# Notebook: Fitting a Nanobody to a Greasy, Positively Charged Site

The target was a DUF4166 domain-containing protein from Aliamphritea, possibly one domain of it. The chemical problem was a mixed surface: a helix offering tryptophan, proline, alanine and histidine, flanked by nonpolar loops, with lysine and arginine nearby. A binder had to cover the greasy parts without leaving its polar groups unpaired.

Nothing here was measured in a laboratory: the structures were computed, and each effect was called from a prediction model's own scoring of the interface.

Target sequence: MNTDNSQPVFSHIFAEQWPQLPAVMHKHYLNRPYSNDHTRVTGTINVWCARPLKLIAGLLWRLKGIPPHSETHVPITVDFYSSAHNNHFRFERTFRFKNRPQYRFVSAMEPIKDNLMIERMSGHIGWLLRYSWENRKVKLKHHGYAVCLGKLRIPLPVTWLIGKGYAEEWALDENRFAMCMHISHPWWGKLYQYEGEFMISQLPDTAGIKGSVNL

Starting nanobody, the first parent sequence: QVQLVESGGGSVQPGGSLRLSCVVSGYTSSILAMGWFRQVPGKGLEWVSGILTSIGLTYYADSVKGRFTISQDNAKNTVYLQMNSLKPEDTAMYYCAANSIGSLASEDYDYWGKGTQVTVSS

Residues are numbered sequentially along each chain, not by an antibody scheme. In the starting model, the binder's CDR2 lay over His26, Lys27, Leu30 and Ile209 of the target, while CDR3 ran along Pro19, Gln20, Pro22 and Ala23 and reached Arg136.

## Step 1: D108E

Seemingly, the D108E variant's predicted affinity for the target, compared with that of the parent sequence, was about the same. Asp108, in CDR3, formed a salt bridge with the target's Arg136, and Glu108 formed it too. Both side chains are negatively charged, which probably explains the tie. The parent sequence stayed as it was.

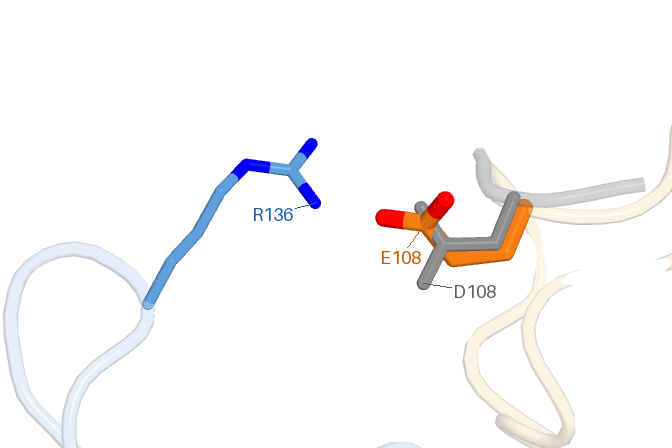
Close-up of D108E, with the old side chain in gray, the new one in orange and the target's Arg136 in blue. Dashes in these pictures mark polar contacts in a single prediction; the text counts only contacts that most of the models share.

## Step 2: L32Y, S54A, T58D and L104I

There was reason to expect that L32Y, S54A, T58D and L104I together made binding to the target much weaker. In the parent, Leu32 (CDR1) packed against the target's Ala23 and Glu174, and Ser54 (CDR2) lightly touched Ala23 and Lys27. Thr58 (CDR2) paired backbone to backbone with Gly211, as Leu104 (CDR3) did with Pro19, which it also packed against. The variant had no reliable modelled placement, so its contacts could not be read. Asp58 may have cost something by bringing in a charge with no evident partner, but the four swaps were not separated. None was kept.

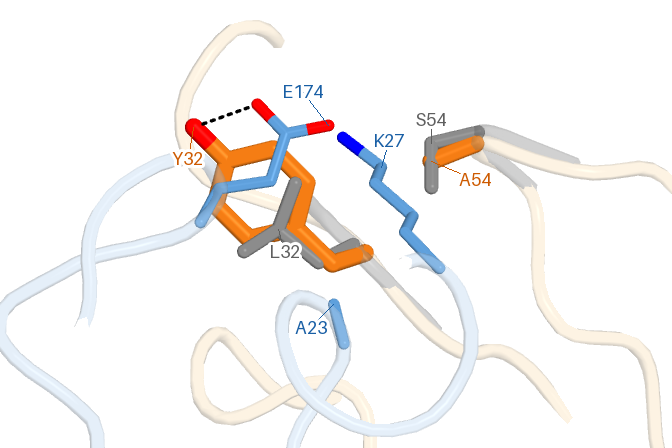
Close-up of L32Y and S54A, with the target's Ala23, Lys27 and Glu174.

## Step 3: T58I and I101Y

The T58I and I101Y mutations, made together, were predicted to boost affinity for the target. Ile58 kept the backbone hydrogen bond with Gly211, added one with Ile209 and packed on Lys210. In CDR3, Ile101 had rested on Pro22 and paired through its backbone with Ala23. Tyr101 kept both contacts and also packed on and hydrogen-bonded to Arg136. Tyrosine, both aromatic and polar, plausibly suited a proline beside an arginine, though the pair's gain could not be divided. Both swaps were carried into the new parent sequence.

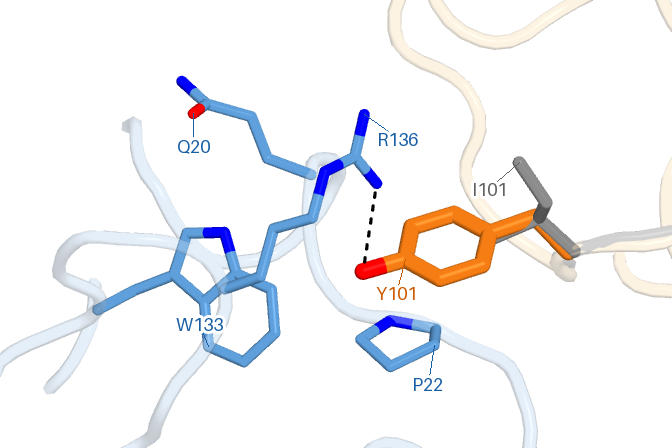
Close-up of I101Y, with the target's Gln20, Pro22, Trp133 and Arg136.

## Step 4: Y59F and L104F

The variant with Y59F and L104F should, by prediction, have bound the target less tightly than the parent sequence. Tyr59, in CDR2, had hydrogen-bonded to the target's Gln7 and Trp18 and packed on Trp18, Gly211 and Val213; Phe59 kept only the packing on Trp18. Phe104 held Leu104's contacts with Pro19 and added His26. Nearby, Leu52 gained Ala23 as Leu32 lost it. The missing tyrosine hydroxyl is a likely cost, but the swaps were not tested apart. Neither was kept.

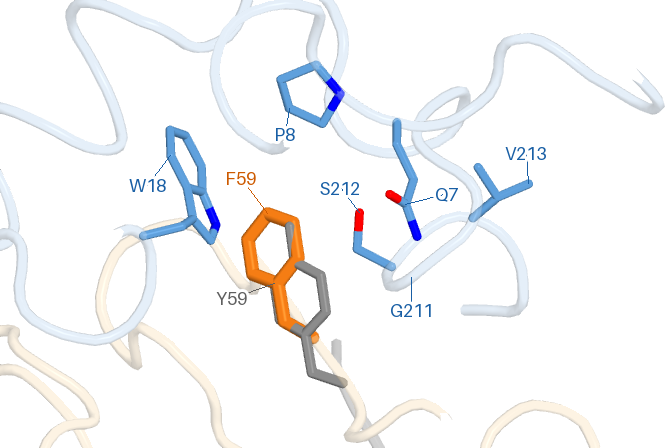
Close-up of Y59F, with the target's Gln7, Pro8, Trp18, Gly211, Ser212 and Val213.

## Step 5: L32H, L57F, Y59L and G102R

Seemingly, with L32H, L57F, Y59L and G102R in place, predicted affinity for the target was far lower than that of the parent sequence. Before the change, Leu32 covered Ala23 and Glu174, Leu57 (CDR2) packed on Leu30 and Ile209, Tyr59 engaged Gln7 and Trp18, and the backbone of Gly102 (CDR3) hydrogen-bonded to His26. Afterwards no dependable pose emerged. Leu59 lacks tyrosine's ring and hydroxyl, a possible factor, but no single swap could be blamed. The parent sequence was retained.

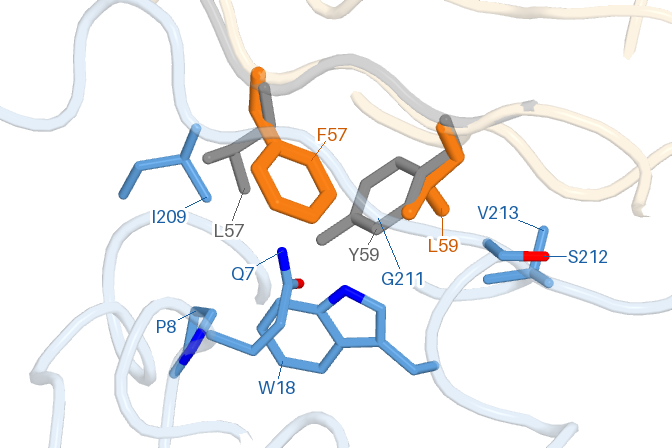
Close-up of Y59L and L57F, laid onto the earlier design's pose, with target residues including Pro8, Trp18, Ile209 and Gly211.

## Step 6: L57M

There was reason to expect that L57M made binding to the target stronger. Leu57 had packed on Leu30 and Ile209; Met57 kept Ile209, gave up Leu30 and reached Pro8 and Trp18. Tyr59 also gained Pro19, while Trp47 lost Val213 and Ile55 lost Lys27 and a backbone hydrogen bond to Thr206. As the only swap, L57M accounted for the predicted gain, perhaps because methionine's longer nonpolar chain covered more of this greasy patch. It was carried forward.

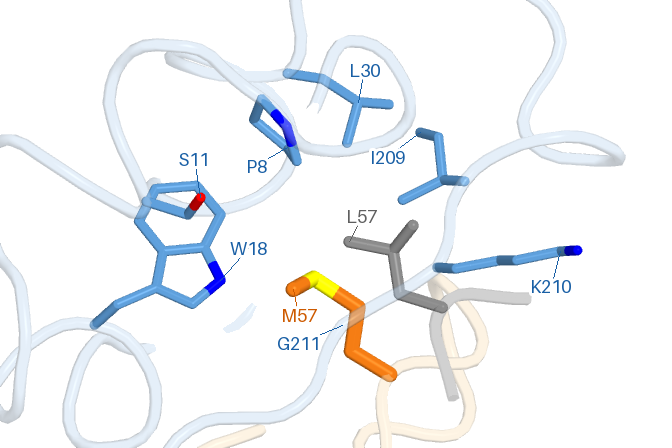
Close-up of L57M, with target residues including Pro8, Trp18, Leu30 and Ile209.

## Step 7: S29D, I55L, Y101N and A105M

The S29D, I55L, Y101N and A105M mutations, taken together, were predicted to compromise affinity for the target severely. In the parent, Ser29 (CDR1) grazed Glu174, Ile55 (CDR2) packed on His26 and Leu30, Tyr101 engaged Pro22, Ala23 and Arg136, and Ala105 (CDR3) sat against Gln20. The variant's position on the target was too uncertain to read. Asp29 would bring a negative charge towards the target's own Glu174, a possible source of repulsion, but the blame could not be assigned. All four swaps were dropped.

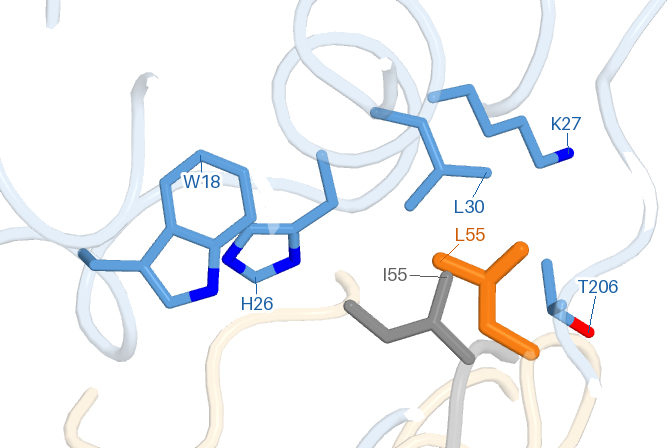
Close-up of I55L, with the target's Trp18, His26, Lys27, Leu30 and Thr206.

## Step 8: S54F, M57F, I58T and D108E

The variant with S54F, M57F, I58T and D108E should, by prediction, have bound the target more tightly than the parent sequence. Ser54 had made only slight contact with Ala23; Phe54 packed on Ala23, His26 and Lys27. Phe57 kept Pro8 and Ile209 and exchanged Trp18 for Leu30. Ile58 had made only light contacts, and Thr58 made no steady one. Glu108 preserved the salt bridge with Arg136. There were losses too: Ile55 left Leu30, Asp62 lost its hydrogen bond to Asn214, and Tyr101 lost its hydrogen bond to Arg136 but still packed there. The added aromatic surface probably helped, though the swaps came as a set. All four entered the new parent sequence, returning position 58 to threonine.

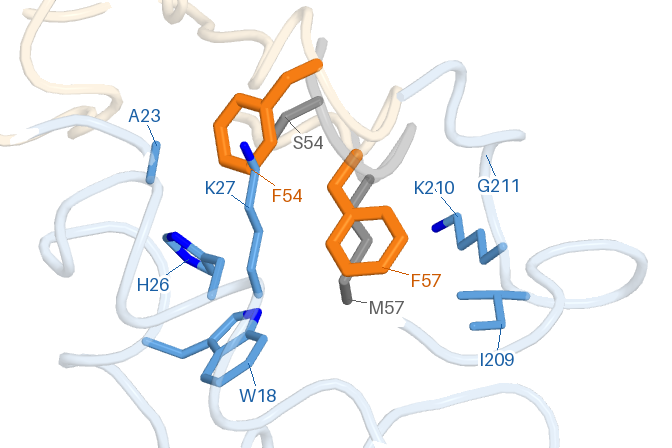
Close-up of M57F and S54F, with target residues including Trp18, Ala23, His26, Lys27 and Ile209.

## Step 9: I55Q

Seemingly, the I55Q variant's predicted affinity for the target was lower than that of the parent sequence. Ile55 had packed on His26, whereas Gln55 made only glancing contacts there and with its neighbors. Phe54 also moved off Ala23 and His26 and onto Leu203. A polar amide probably suited this nonpolar contact less well. The swap was not kept.

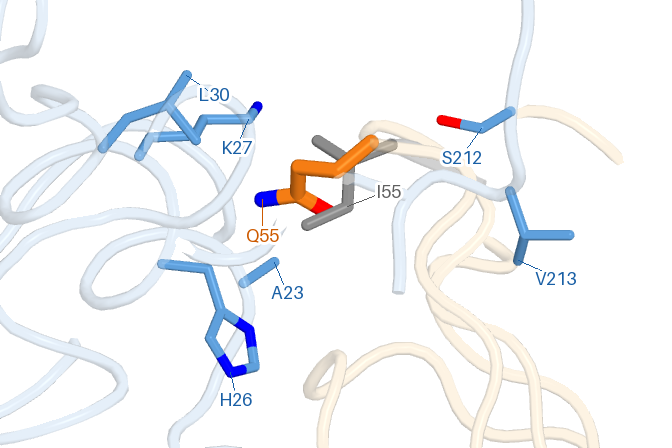
Close-up of I55Q, with target residues including Ala23, His26, Lys27 and Leu30.

## Step 10: I55L and S106I

There was reason to expect that I55L and S106I together made binding to the target neither stronger nor weaker. Leu55 packed on Leu30 instead of His26, and Phe57 lost Pro8. Position 106, in CDR3, had no steady target contact with either residue. Leucine is as greasy as isoleucine, which may be why the change was tolerated, although opposing effects within the pair could not be excluded. The parent sequence stood.

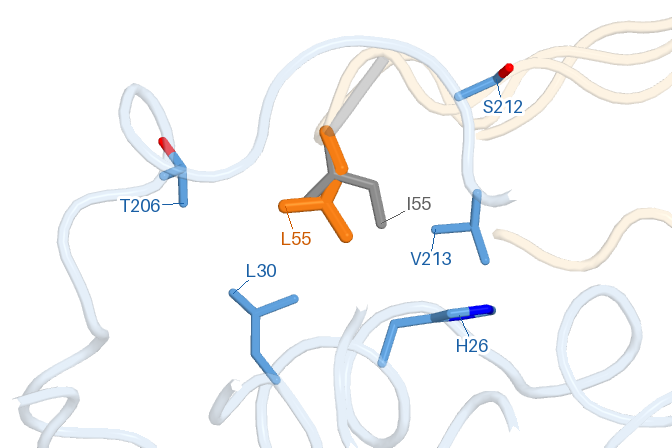
Close-up of I55L, with the target's His26, Leu30, Thr206, Ser212 and Val213.

## Step 11: G102L

The G102L mutation was predicted to compromise affinity for the target severely. Gly102 had lightly touched Leu21, Pro22, Ala23 and His26, and with Leu102 no trustworthy pose remained. Since this swap was made alone, the predicted loss belonged to it. Glycine's lack of a side chain probably mattered where the binder ran so close to the target. Gly102 was retained.

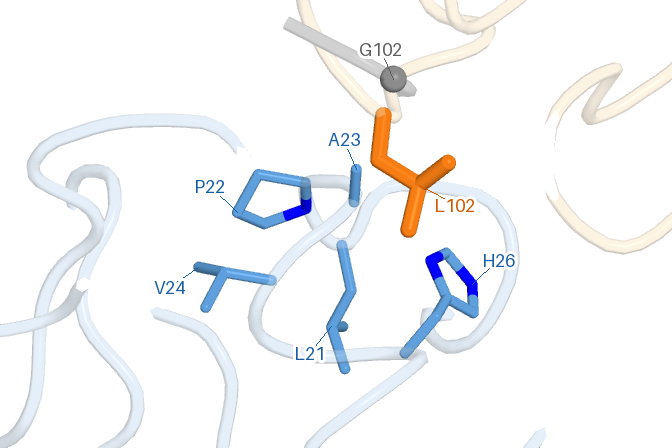
Close-up of G102L, laid onto the earlier design's pose, with the target's Leu21, Pro22, Ala23, Val24 and His26.

## Step 12: F54E, G56V, Y59R and Y101F

The variant with F54E, G56V, Y59R and Y101F should, by prediction, have bound the target far less tightly than the parent sequence. Phe54 had covered Ala23, His26 and Lys27; Gly56 (CDR2) had brushed Gly211; Tyr59 had hydrogen-bonded to Trp18 and packed on it and Pro19; Tyr101 had packed on Pro22 and Arg136. No clear placement replaced these contacts. Losing the aromatic rings at positions 54 and 59 may have contributed, but the effects were not separated. The swaps were discarded.

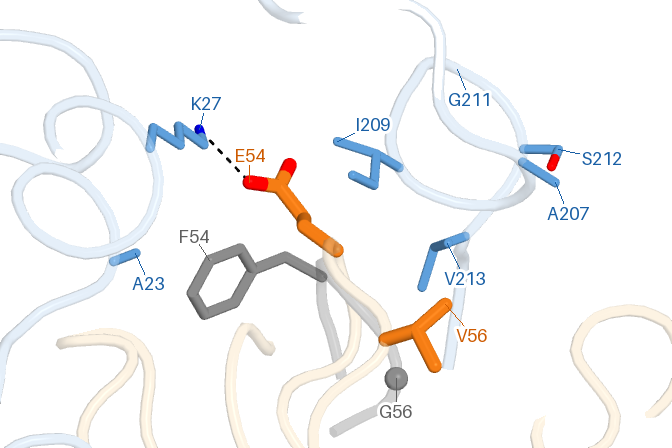
Close-up of F54E and G56V, with target residues including Ala23, Lys27, Ile209 and Gly211.

## Step 13: S100R

Seemingly, the S100R variant's predicted affinity for the target was about the same as that of the parent sequence. Neither Ser100 nor Arg100, in CDR3, held a steady contact with the target, which fits the lack of effect. Phe57 gained Gly211, and Tyr59 gained Gly211 and Ser212, without a clear predicted benefit. The parent was unchanged.

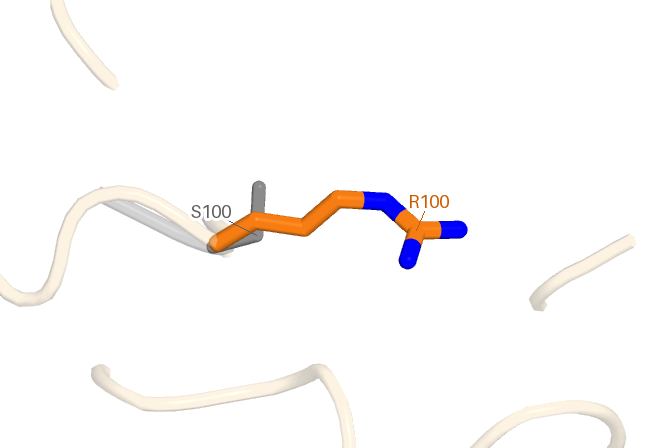
Close-up of S100R, where no target residue lies close enough to be drawn.

## Step 14: M34V

There was reason to expect that M34V made binding to the target neither stronger nor weaker. Position 34, in CDR1, had no steady contact with the target before or after, consistent with a neutral swap between nonpolar residues. Phe57 and Tyr59 both picked up Gly211, again without a clear gain. Met34 stayed.

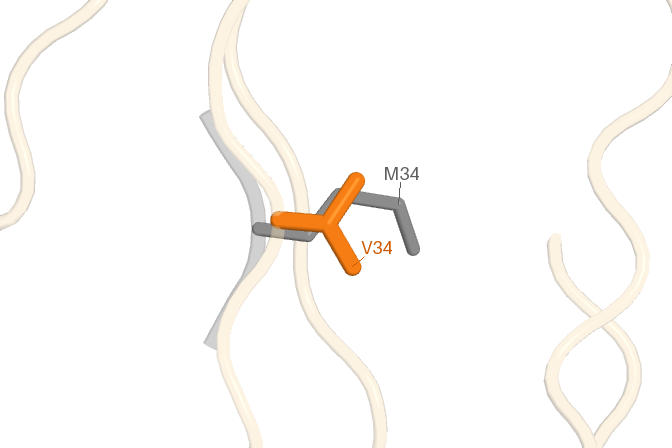
Close-up of M34V, where no target residue lies close enough to be drawn.

## Step 15: I55T, F57Y, G102V and S103G

The I55T, F57Y, G102V and S103G mutations, as a group, were predicted to compromise affinity for the target severely. Ile55 had packed on His26, Phe57 on Pro8, Leu30 and Ile209, and Ser103 (CDR3) on Gln20, whose backbone its side chain also hydrogen-bonded. The model found no convincing pose for the variant. Val102 again put bulk where glycine had been, a plausible problem, though the other swaps may have added to it. None was carried forward.

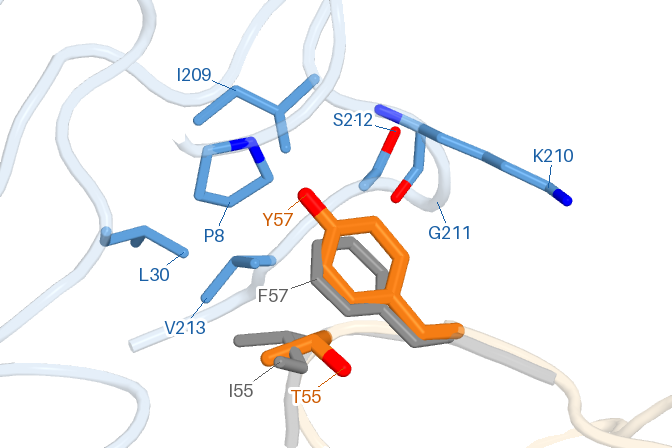
Close-up of F57Y and I55T, laid onto the earlier design's pose, with target residues including Pro8, Leu30, Ile209 and Gly211.

## Step 16: Y109F

The Y109F variant should, by prediction, have bound the target about as well as the parent sequence. Neither Tyr109 nor Phe109, in CDR3, made steady contact with the target, so the lost hydroxyl probably had no role there. Phe57 and Tyr59 gained Gly211 without a clear advantage. Tyr109 was kept.

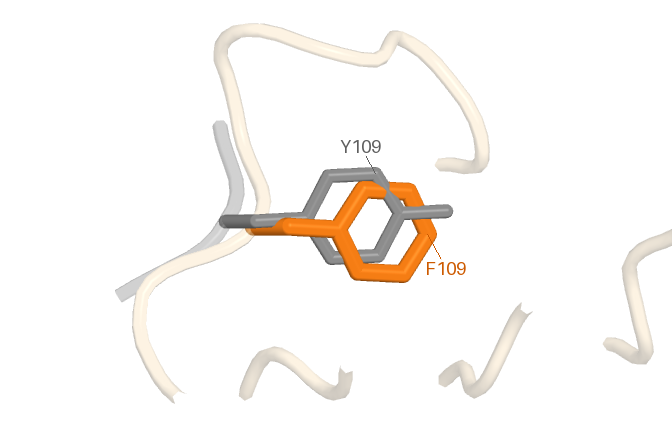
Close-up of Y109F, where no target residue lies close enough to be drawn.

## Step 17: L32N, L52N, I55N and Y101F

Seemingly, with L32N, L52N, I55N and Y101F in place, predicted affinity for the target was far lower than that of the parent sequence. Leu32 had packed on Ala23 and Glu174, Leu52 (CDR2) and Ile55 on His26, and Tyr101 on Pro22 and Arg136. The variant could not be placed with confidence. Three asparagines in place of greasy side chains probably weakened the nonpolar packing, but individual shares remained unknown. The parent sequence stayed.

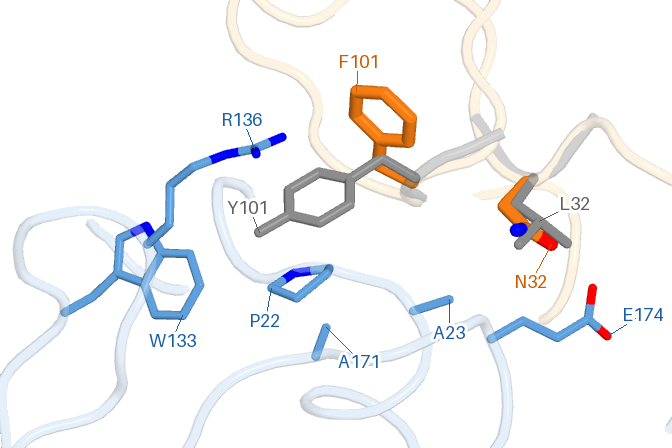
Close-up of Y101F and L32N, laid onto the earlier design's pose, with target residues including Pro22, Ala23, Arg136 and Glu174.

## Step 18: L52I and F57L

There was reason to expect that L52I and F57L together made binding to the target much weaker. Ile52 still packed on His26, but Leu57 kept only Ile209, losing Pro8 and Leu30, and Ile55 came away from His26. The smaller, nonaromatic side chain at 57 may have covered less surface, yet these contacts did not fully explain so large a drop. Neither swap was kept.

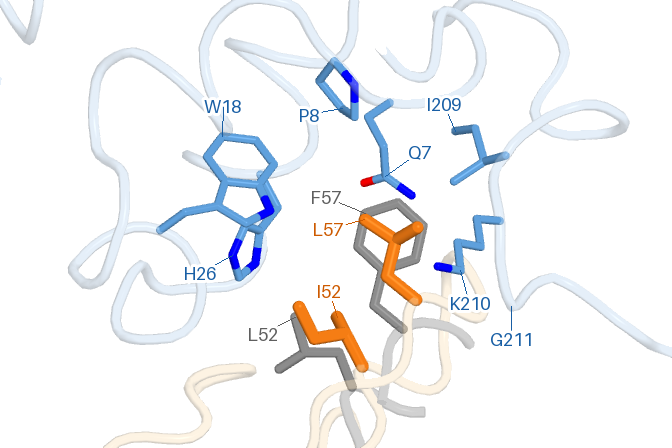
Close-up of F57L and L52I, with target residues including Pro8, Trp18, His26 and Ile209.

## The final sequence

The best design overall was the parent sequence set in Step 8, predicted to be far better than the start. It differed from the start by S54F, L57F, I101Y and D108E.

Final nanobody: QVQLVESGGGSVQPGGSLRLSCVVSGYTSSILAMGWFRQVPGKGLEWVSGILTFIGFTYYADSVKGRFTISQDNAKNTVYLQMNSLKPEDTAMYYCAANSYGSLASEEYDYWGKGTQVTVSS

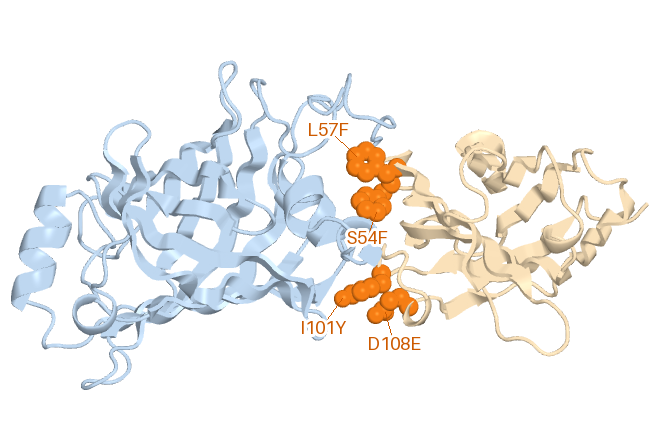
The whole final complex, with the target in pale blue, the binder in pale orange and the side chains that differ from the start as orange spheres.

## What this target wants from a binder

The predictions favor a greasy, partly aromatic CDR2. Position 57 wants a large nonpolar side chain over Pro8, Leu30 and Ile209: methionine alone improved on leucine, and phenylalanine sits in the best design. Phe54 appears useful over Ala23, His26 and Lys27, though it arrived with other swaps. Position 55 should stay nonpolar, since glutamine alone weakened predicted binding. Leu32 and Leu52 are best left greasy, though changes there were tested only in groups.

Tyr59 is worth keeping against Trp18; every replacement belonged to a losing group, so its own weight is unproven. Tyr101 suits Pro22 and Arg136, but how much its hydroxyl matters is unsettled. Ser103, Leu104 and Ala105 line Pro19 and Gln20 and are sensibly retained. Position 108 needs a negative charge for Arg136, from either aspartate or glutamate.

The clearest thing to avoid is a bulky side chain at Gly102. Polar groups in the nonpolar patch are also disfavored. Positions 34, 100 and 109, which lack steady target contacts, tolerated the swaps tried. Whether any of these designs truly binds remains unknown.